# Designing a nanobody against a DUF4286 family protein

The target is a DUF4286 family protein from Bacteroidota, possibly a single domain of it. The binding site spans strands and helices and mixes hydrophobic, polar and charged side chains.

Target sequence: MIIERNVFQLRFGTAKESIQIWKEILDEAKKSNMHTPEIRLLTDISGRAYTLVMEIHLKSFTDINPKNTLWVSSPRFQELYRKFVPLCESAVREYYKIEQLI

Starting nanobody: EVQLVESGGGLVQPGGSLRLSCTASGMTGSIDGAGWYRQAPGNQRELAATIIGGRLKLYADSVKGRFTISRDKNTVYLQMNSLKPEDTAVYYCHLRVEIDFFQLEHYWGQGTQVTVSS

Predicted complex (target, then binder):
């Protein structure tokens, strides 16, 4: 189906704190019993340093329903996200269609 | 203040066609996604068609091949062909507008009735 890639460039020295905040965001989403899609949290091994990626994997048509994405609007998400923003230099959102899986 | 104006609903015979439109105004961000949802009596509102990122079009299996979603700037269209009685529902336009990164707003139209009856 679709991958939404949220690519963050972090300020130097903020990777550990940024990762910890995002791990907390994802743990809270899982505990909330809100329907959440499959999410992957990635960091660079090579390439541009201080890169944090949060991918949302929309595997079925039902994952696109606004009710299924309300976790981003939640007060807890927004509280934690606000702590992350000053650690981040820039952000880009990309959409990819999955053309084939083997 | 964001306003959504829907039009194009009505009564049509099976096999007929209708074209829904939804025009948005008053937004302070950009449209990140748009869609048409429908709700038949006694059912929950369900997604019929959506357009994401201005280009990716997705459809429920029940309407695939018969409905076509499109967007021109702030107007979203749903072309509905080969209509069936089971398509009878109130159709709602939905917009996802991004004010800032992860600052999302959701807007719903008031709904337009589509009735497919012989």
């Amino acid at each position: 189906m679709i991958i939404e890639r949220n690519v963050f460039q972090l300020r130097f020295g903020t990777a550990k704190e940024s990762i910890q905040i995002w791990k907390e965001i994802l743990d809270e989403a899982k505990k909330s019993n809100m329907h959440t899609p499959e999410i992957r949290l990635l960091t660079d091994i090579s390439g541009r340093a201080y890169t944090l990626v949060m991918e949302i994997h929309l595997k079925s048509f039902t994952d696109i329903n606004p009710k299924n994405t309300l976790w981003v609007s939640s007060p807890r998400f927004q509280e934690l996200y606000r702590k992350f923003v000053p650690l981040c230099e820039s952000a880009v959102r990309e959409y990819y269609k999955i053309e084939q899986l083997i | 203040e964001v306003q959504l104006v829907e039009s194009g609903g009505g009564l049509v015979q099976p096999g007929g066609s209708l074209r829904l439109s939804c025009t948005a105004s008053g937004m302070t961000g950009s449209i990140d996604g748009a869609g048409w949802y429908r709700q038949a009596p006694g059912n929950q509102r369900e997604l019929a068609a959506t357009i994401i990122g201005g280009r990716l079009k997705l459809y429920a299996d029940s309407v695939k091949g018969r409905f076509t979603i499109s967007r021109d700037k702030n107007t979203v269209y749903l072309q509905m062909n080969s209509l069936k009685p089971e398509d009878t529902a109130v159709y709602y336009c939905h917009l996802r507008v991004e004010i800032d990164f992860f600052q999302l707003e959701h807007y719903w139209g008031q709904g337009t009735q589509v009735t497919v009856s012989s």

All structures here are computed, so every effect on binding is a prediction rather than a measurement. Residues are numbered sequentially along each chain, not by an antibody scheme. Each step mutates the nanobody and compares it with the parent, the best design so far.

## Step 1: F102->M

Binder F102, in CDR3, sits against target N6, F8, W22, M54, V72, F77 and Y81, and its backbone hydrogen-bonds to Q78. What happens with methionine here?

Affinity is expected to stay about the same, so the parent stands. M102 keeps only target W22, M54 and Y81, but new contacts elsewhere, including binder H106 with target L70, may compensate.

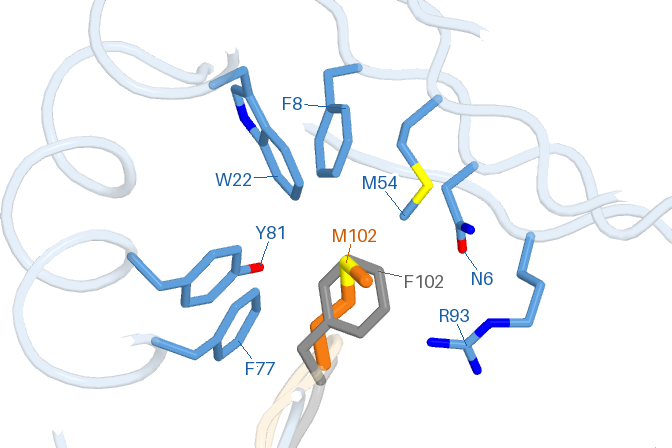
F102->M near target F8, W22, M54 and Y81, with the old side chain gray, the new one orange and target residues blue. Only one of the repeated predictions is pictured each time, with dashes for its possible hydrogen bonds; the text follows the consensus of the predictions, so the two can differ.

## Step 2: Q103->Y

Binder Q103, in CDR3, hydrogen-bonds to target Q78. How does tyrosine compare?

No real change in affinity is expected, and the mutation is set aside. The ring lies against target Q78 and Y81, apparently trading the hydrogen bond for packing of similar value.

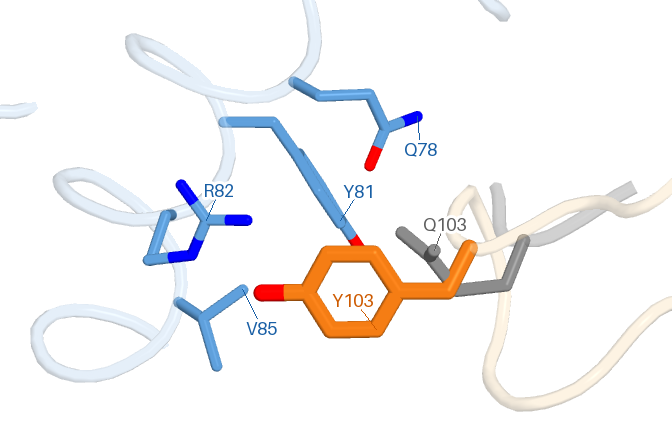
Q103->Y beside target Q78, Y81, R82 and V85.

## Step 3: F101->N

Binder F101, in CDR3, covers target N6, F8, A91, V92 and R93. What does a small polar residue do here?

Expected affinity holds roughly steady, and the parent stays. N101 gives up that patch for target V85. The nanobody shifts and binder R96 forms a salt bridge with target E4, which may offset the loss.

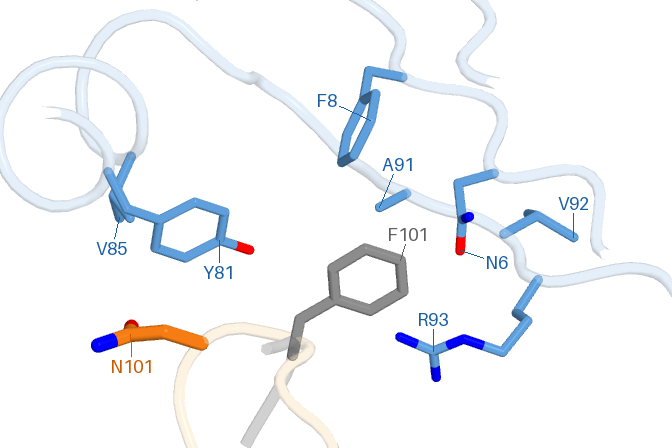
F101->N among target N6, F8, V85, A91, V92 and R93.

## Step 4: L58->F/L104->K

Binder L58, in CDR2, contacts target I2, F61 and I64, while L104, in CDR3, grazes target V72. What follows from phenylalanine and lysine?

The pair is expected to enhance affinity and is carried forward. F58 rests on target I2 and I64, and binder L56 gains target Y95. K104 lands near the like-charged target R93, normally a liability. A larger ring on a hydrophobic patch could explain the gain, but neither mutation is tested alone.

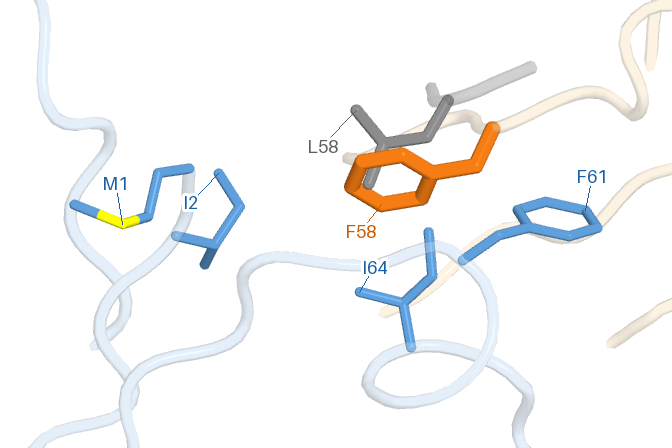
L58->F against target M1, I2, F61 and I64.

## Step 5: F102->M

In this parent, binder F102 touches target N6, F8, W22, M54, F77 and Y81. What does methionine do in this setting?

Here it is expected to enhance affinity, giving a new parent. M102 retains all those neighbors except F77, and its backbone hydrogen bond moves from target Q78 to Y81. Binder D100 also engages target Y81. The flexible side chain may let the loop settle better, though step 1 shows that the benefit depends on the background.

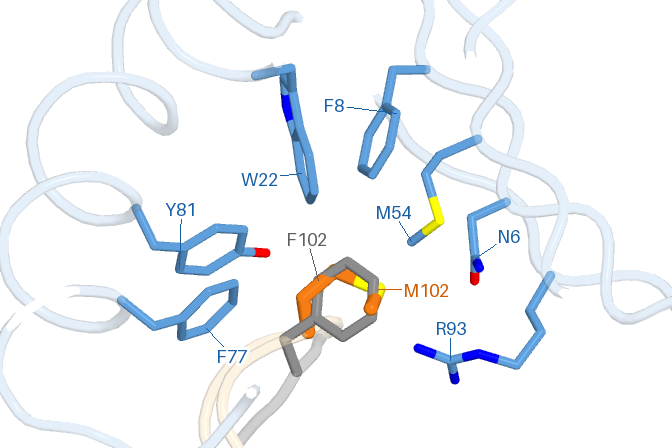
F102->M among target N6, F8, W22, M54, F77 and Y81.

## Step 6: I52->A/F101->L

Binder I52, in CDR2, lightly brushes target I64 and Y95, and F101 covers the target patch around F8 and V92. What if both shrink?

This is expected to reduce affinity sharply, and the parent stays. The model finds no reliable pose. Lost hydrophobic bulk is a plausible cause, but F101->N was tolerated earlier, so the missing ring cannot simply be blamed.

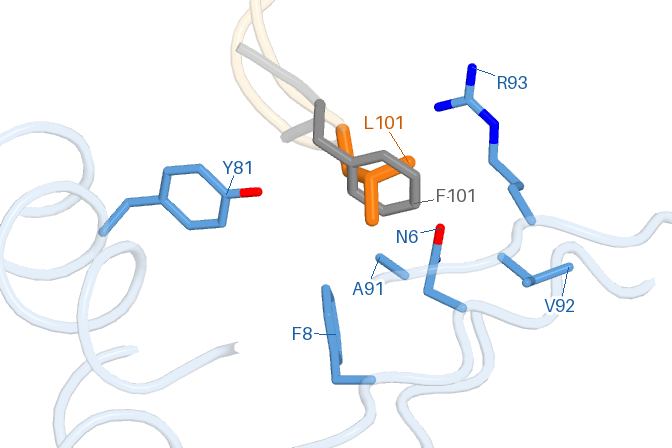
F101->L near target N6, F8, A91, V92 and R93.

## Step 7: Y59->L/E98->Q

Binder Y59, in CDR2, skims target F61, and E98, in CDR3, forms a salt bridge with target R93. How do leucine and glutamine fare?

A large drop in affinity is expected, so neither is kept. Q98 hydrogen-bonds to target R93 without the charge pairing, while L59 still only skims F61. Binder framework residue Y37 loses target N65 and K67. The missing salt bridge is a likely contributor, though it is not isolated.

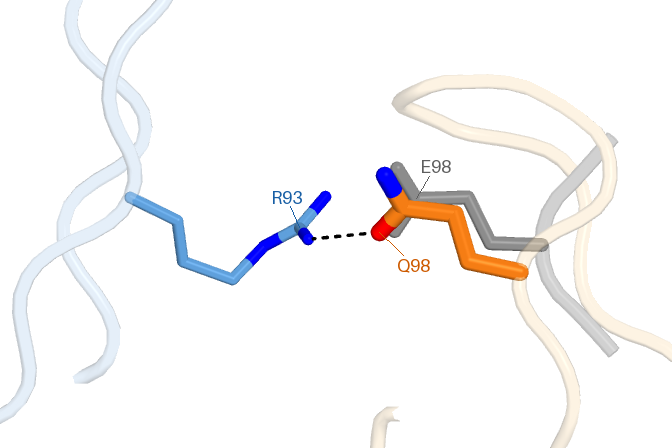
E98->Q facing target R93.

## Step 8: R96->K

Binder R96, in CDR3, makes slight contact with target T69. Does the type of positive side chain matter?

The swap is expected to leave affinity about level, and the parent is retained. K96 touches target T69 just as lightly, and conserving the charge probably limits any disturbance.

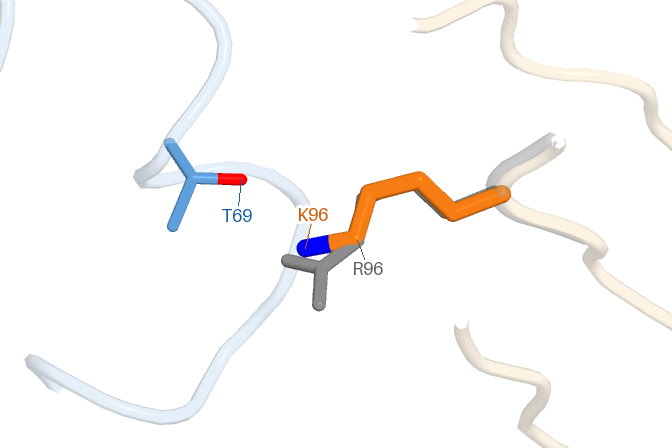
R96->K near target T69.

## Step 9: Y59->M/D100->Y

Binder Y59 skims target F61. D100, in CDR3, leans on target Y81 and hydrogen-bonds to it through the backbone. What do methionine and tyrosine bring?

Together they are expected to reduce affinity greatly and are discarded. No dependable pose emerges. A bulky Y100 might disturb the loop, or losing the ring at 59 might unsettle CDR2.

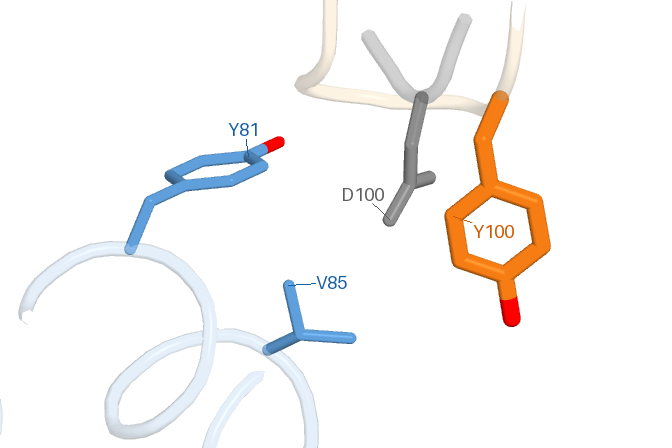
D100->Y laid onto the parent's pose, near target Y81 and V85.

## Step 10: Y59->F

Binder Y59 lies at the edge of target F61. What does removing only its hydroxyl do?

Expected affinity is essentially unchanged, so the parent stays. F59 makes the same faint contact, suggesting that the hydroxyl contributes little.

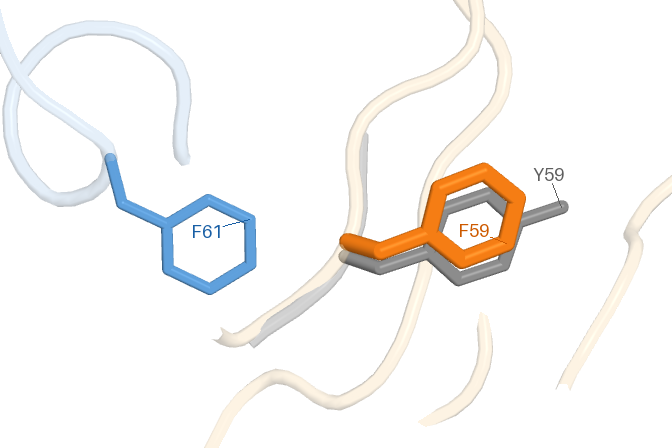
Y59->F beside target F61.

## Step 11: L56->Y/F58->V

In CDR2, binder L56 rests on target Y95, and F58 spans target I2, F61 and I64. What if the aromatic ring moves from 58 to 56?

Affinity is expected to fall steeply, and the pair is dropped. Y56 reaches target I2 and K97 but leaves Y95, while V58 keeps only target F61. Valine seems too short for this patch, although Y56 may share responsibility.

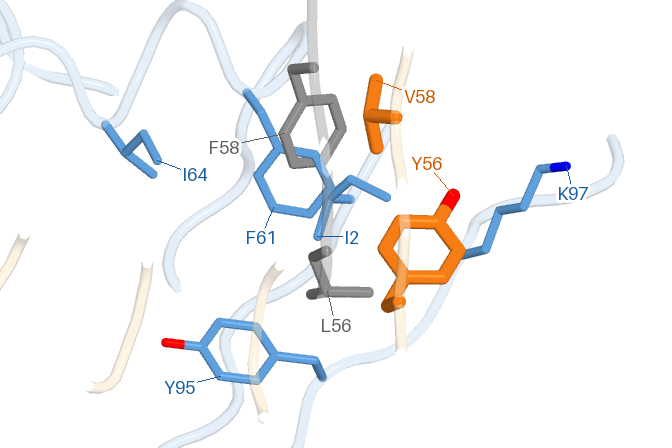
L56->Y/F58->V near target I2, F61, I64, Y95 and K97.

## Step 12: F101->A/M102->D

Binder F101 and M102 together cover a target surface that includes F8, W22, M54 and V92. How do alanine and aspartate behave there?

They are expected to reduce affinity severely, leaving the parent in place. The complex cannot be modeled with confidence. Alanine removes packing, and aspartate would put a charge among hydrophobic side chains, so both are plausible causes.

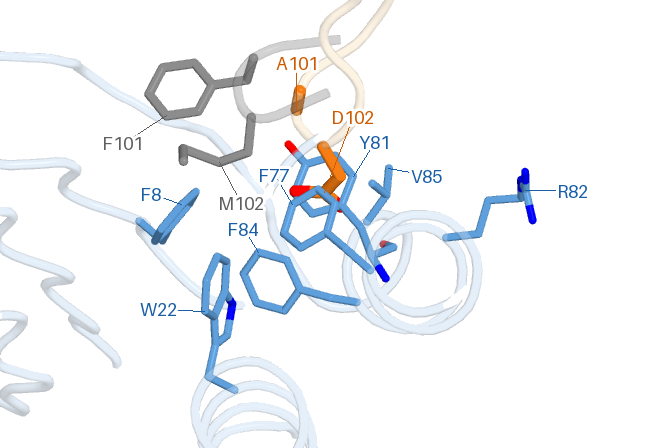
F101->A/M102->D laid onto the parent's pose, near target F8, W22, F77 and Y81.

## Step 13: Y59->F/H94->S

Binder Y59 grazes target F61, and H94, in CDR3, grazes target P66. What is the effect of phenylalanine plus serine?

The combination is expected to reduce affinity and is not kept. S94 has no stable target contact, and binder Y37 loses packing with target N65 and K67. Since Y59->F alone was neutral, H94->S is the likelier cause, perhaps because histidine supports this part of the interface.

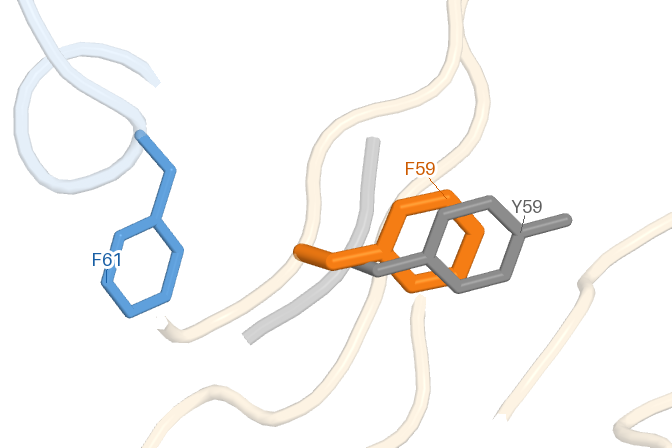
Y59->F next to target F61.

## Step 14: I52->V/H106->A

Binder I52 brushes target I64 and Y95. H106, in CDR3, contacts target L70 and hydrogen-bonds to S73. What comes of trimming both?

Much weaker affinity is expected, so the parent stands. No convincing pose is found. Alanine cannot supply histidine's hydrogen bond or reach, which may matter, but the shorter residue at 52 could contribute too.

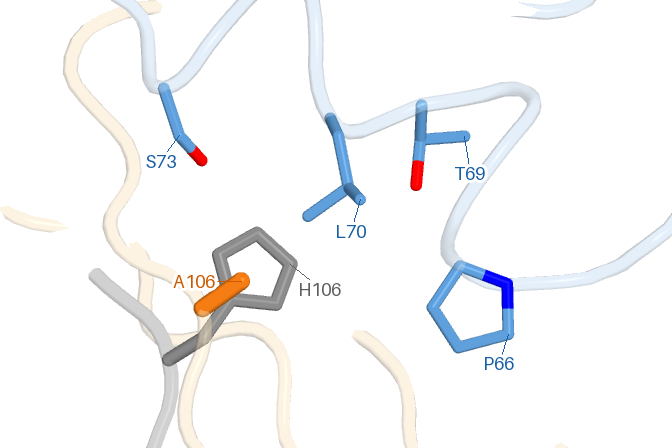
H106->A near target P66, T69, L70 and S73.

## Step 15: Y59->K/R96->Y

Binder Y59 and R96 only lightly touch target F61 and T69, respectively. What if 59 gains a positive charge and 96 becomes aromatic?

The pair is expected to reduce affinity substantially and is dropped. K59 grazes target T62, and Y96 finds no lasting partner. The pose shifts, costing binder Y37 and L47 some target contacts. The faint original contacts do not explain so large an effect.

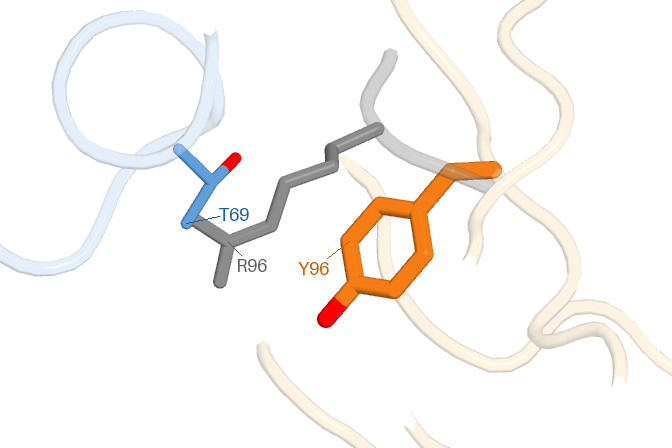
R96->Y near target T69.

## Step 16: T50->N/F58->S

Binder T50, in CDR2, just reaches target I64 and P66, while F58 covers target I2, F61 and I64. How do asparagine and serine compare?

A major loss of affinity is expected, and the parent is kept. N50 hydrogen-bonds to the backbone of target F61 and contacts I64, but S58 loses target I2 and I64. As in step 11, a small residue at 58 probably covers too little hydrophobic surface, though again it is not tested alone.

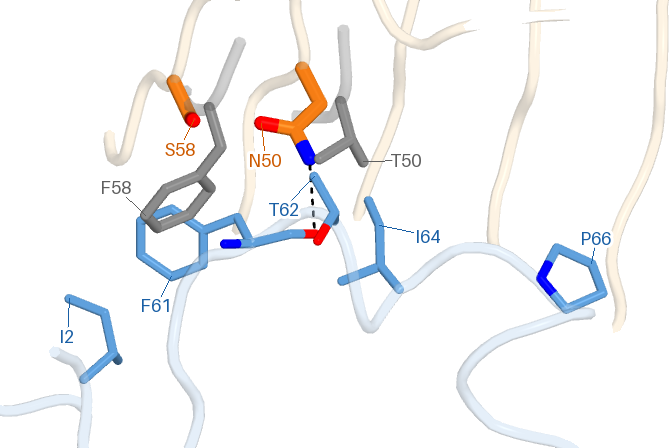
T50->N/F58->S near target I2, F61, T62, I64 and P66.

## Step 17: I52->Y/Q103->Y

Binder I52 brushes target I64 and Y95, and Q103 now rests on target Y81. What does tyrosine do at both positions?

This is expected to reduce affinity, so the parent remains. Y52 contacts target I64 and hydrogen-bonds to Y95. Y103 lies along target S73, F77, Q78 and Y81, hydrogen-bonding to Q78. However, binder F58 loses target I64, hinting that Y52 crowds its neighbors.

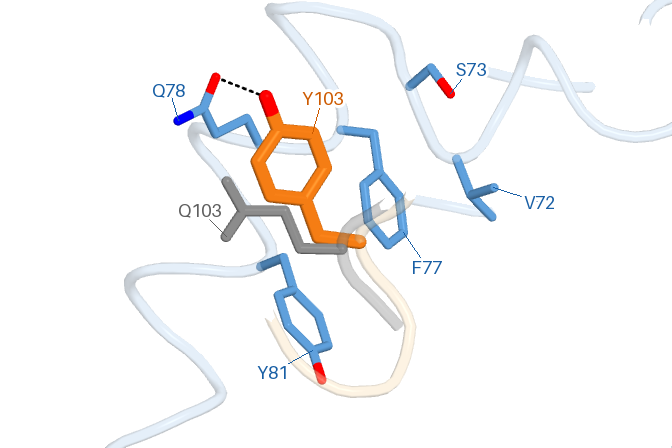
Q103->Y among target V72, S73, F77, Q78 and Y81.

## Step 18: G33->Q/Q103->Y

Binder G33, in CDR1, has no consistent target contact, and Q103 rests on target Y81. What happens with glutamine and tyrosine?

They are expected to enhance affinity greatly, and both are kept. Q33 hydrogen-bonds to the backbone of target I64 and meets P66, as do binder Y37 and H106. Y103 repeats its step 17 contacts. The contrast suggests that Q33 helps, Y52 hurts, or both, but neither mutation is isolated on this parent.

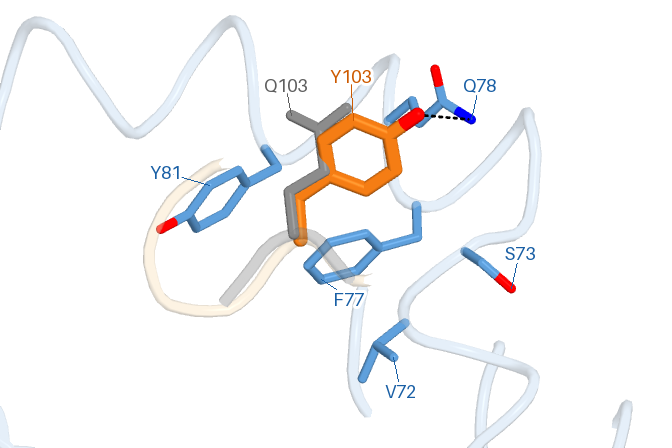
Q103->Y alongside target V72, S73, F77, Q78 and Y81.

## What this target wants from a binder

The best design carries G33->Q/L58->F/F102->M/Q103->Y/L104->K. Its interface is modeled with confidence, and its expected affinity is far above that of the starting nanobody.

Final nanobody: EVQLVESGGGLVQPGGSLRLSCTASGMTGSIDQAGWYRQAPGNQRELAATIIGGRLKFYADSVKGRFTISRDKNTVYLQMNSLKPEDTAVYYCHLRVEIDFMYKEHYWGQGTQVTVSS

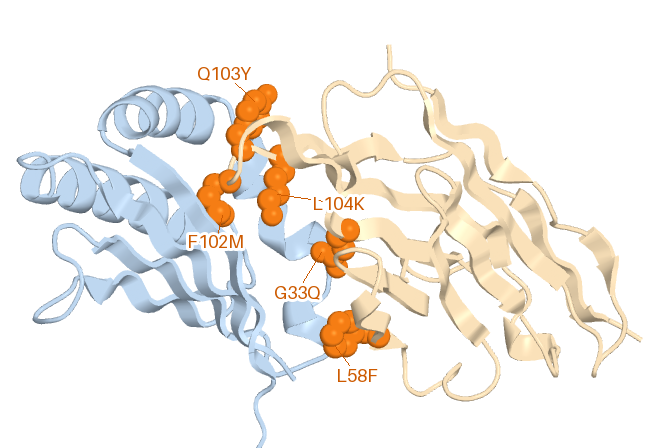
The whole final complex, with the target pale blue, the binder pale orange and side chains that differ from the start as orange spheres.

In CDR3, the predictions favor hydrophobic side chains over the target's F8, W22, M54 and V92 surface, supplied by binder F101 and M102, although an early design tolerated asparagine at 101. They also favor an acidic binder residue at 98 opposite target R93, and the best design lays binder Y103 along target F77, Q78 and Y81.

Around target I2, F61 and I64, the predictions favor a large hydrophobic residue at binder 58, with I52 and L56 left to meet target Y95. Binder Q33 offers a hydrogen bond to the target backbone and joins Y37, L47, H94 and H106 around target P66.

The predictions argue against small residues at binder 58, 94 or 106, a charge at 102, tyrosine at 100, resizing 52, and removing the ring at 59 or the charge at 96 or 98. These warnings come from paired mutations, so they mark risks without establishing individual causes.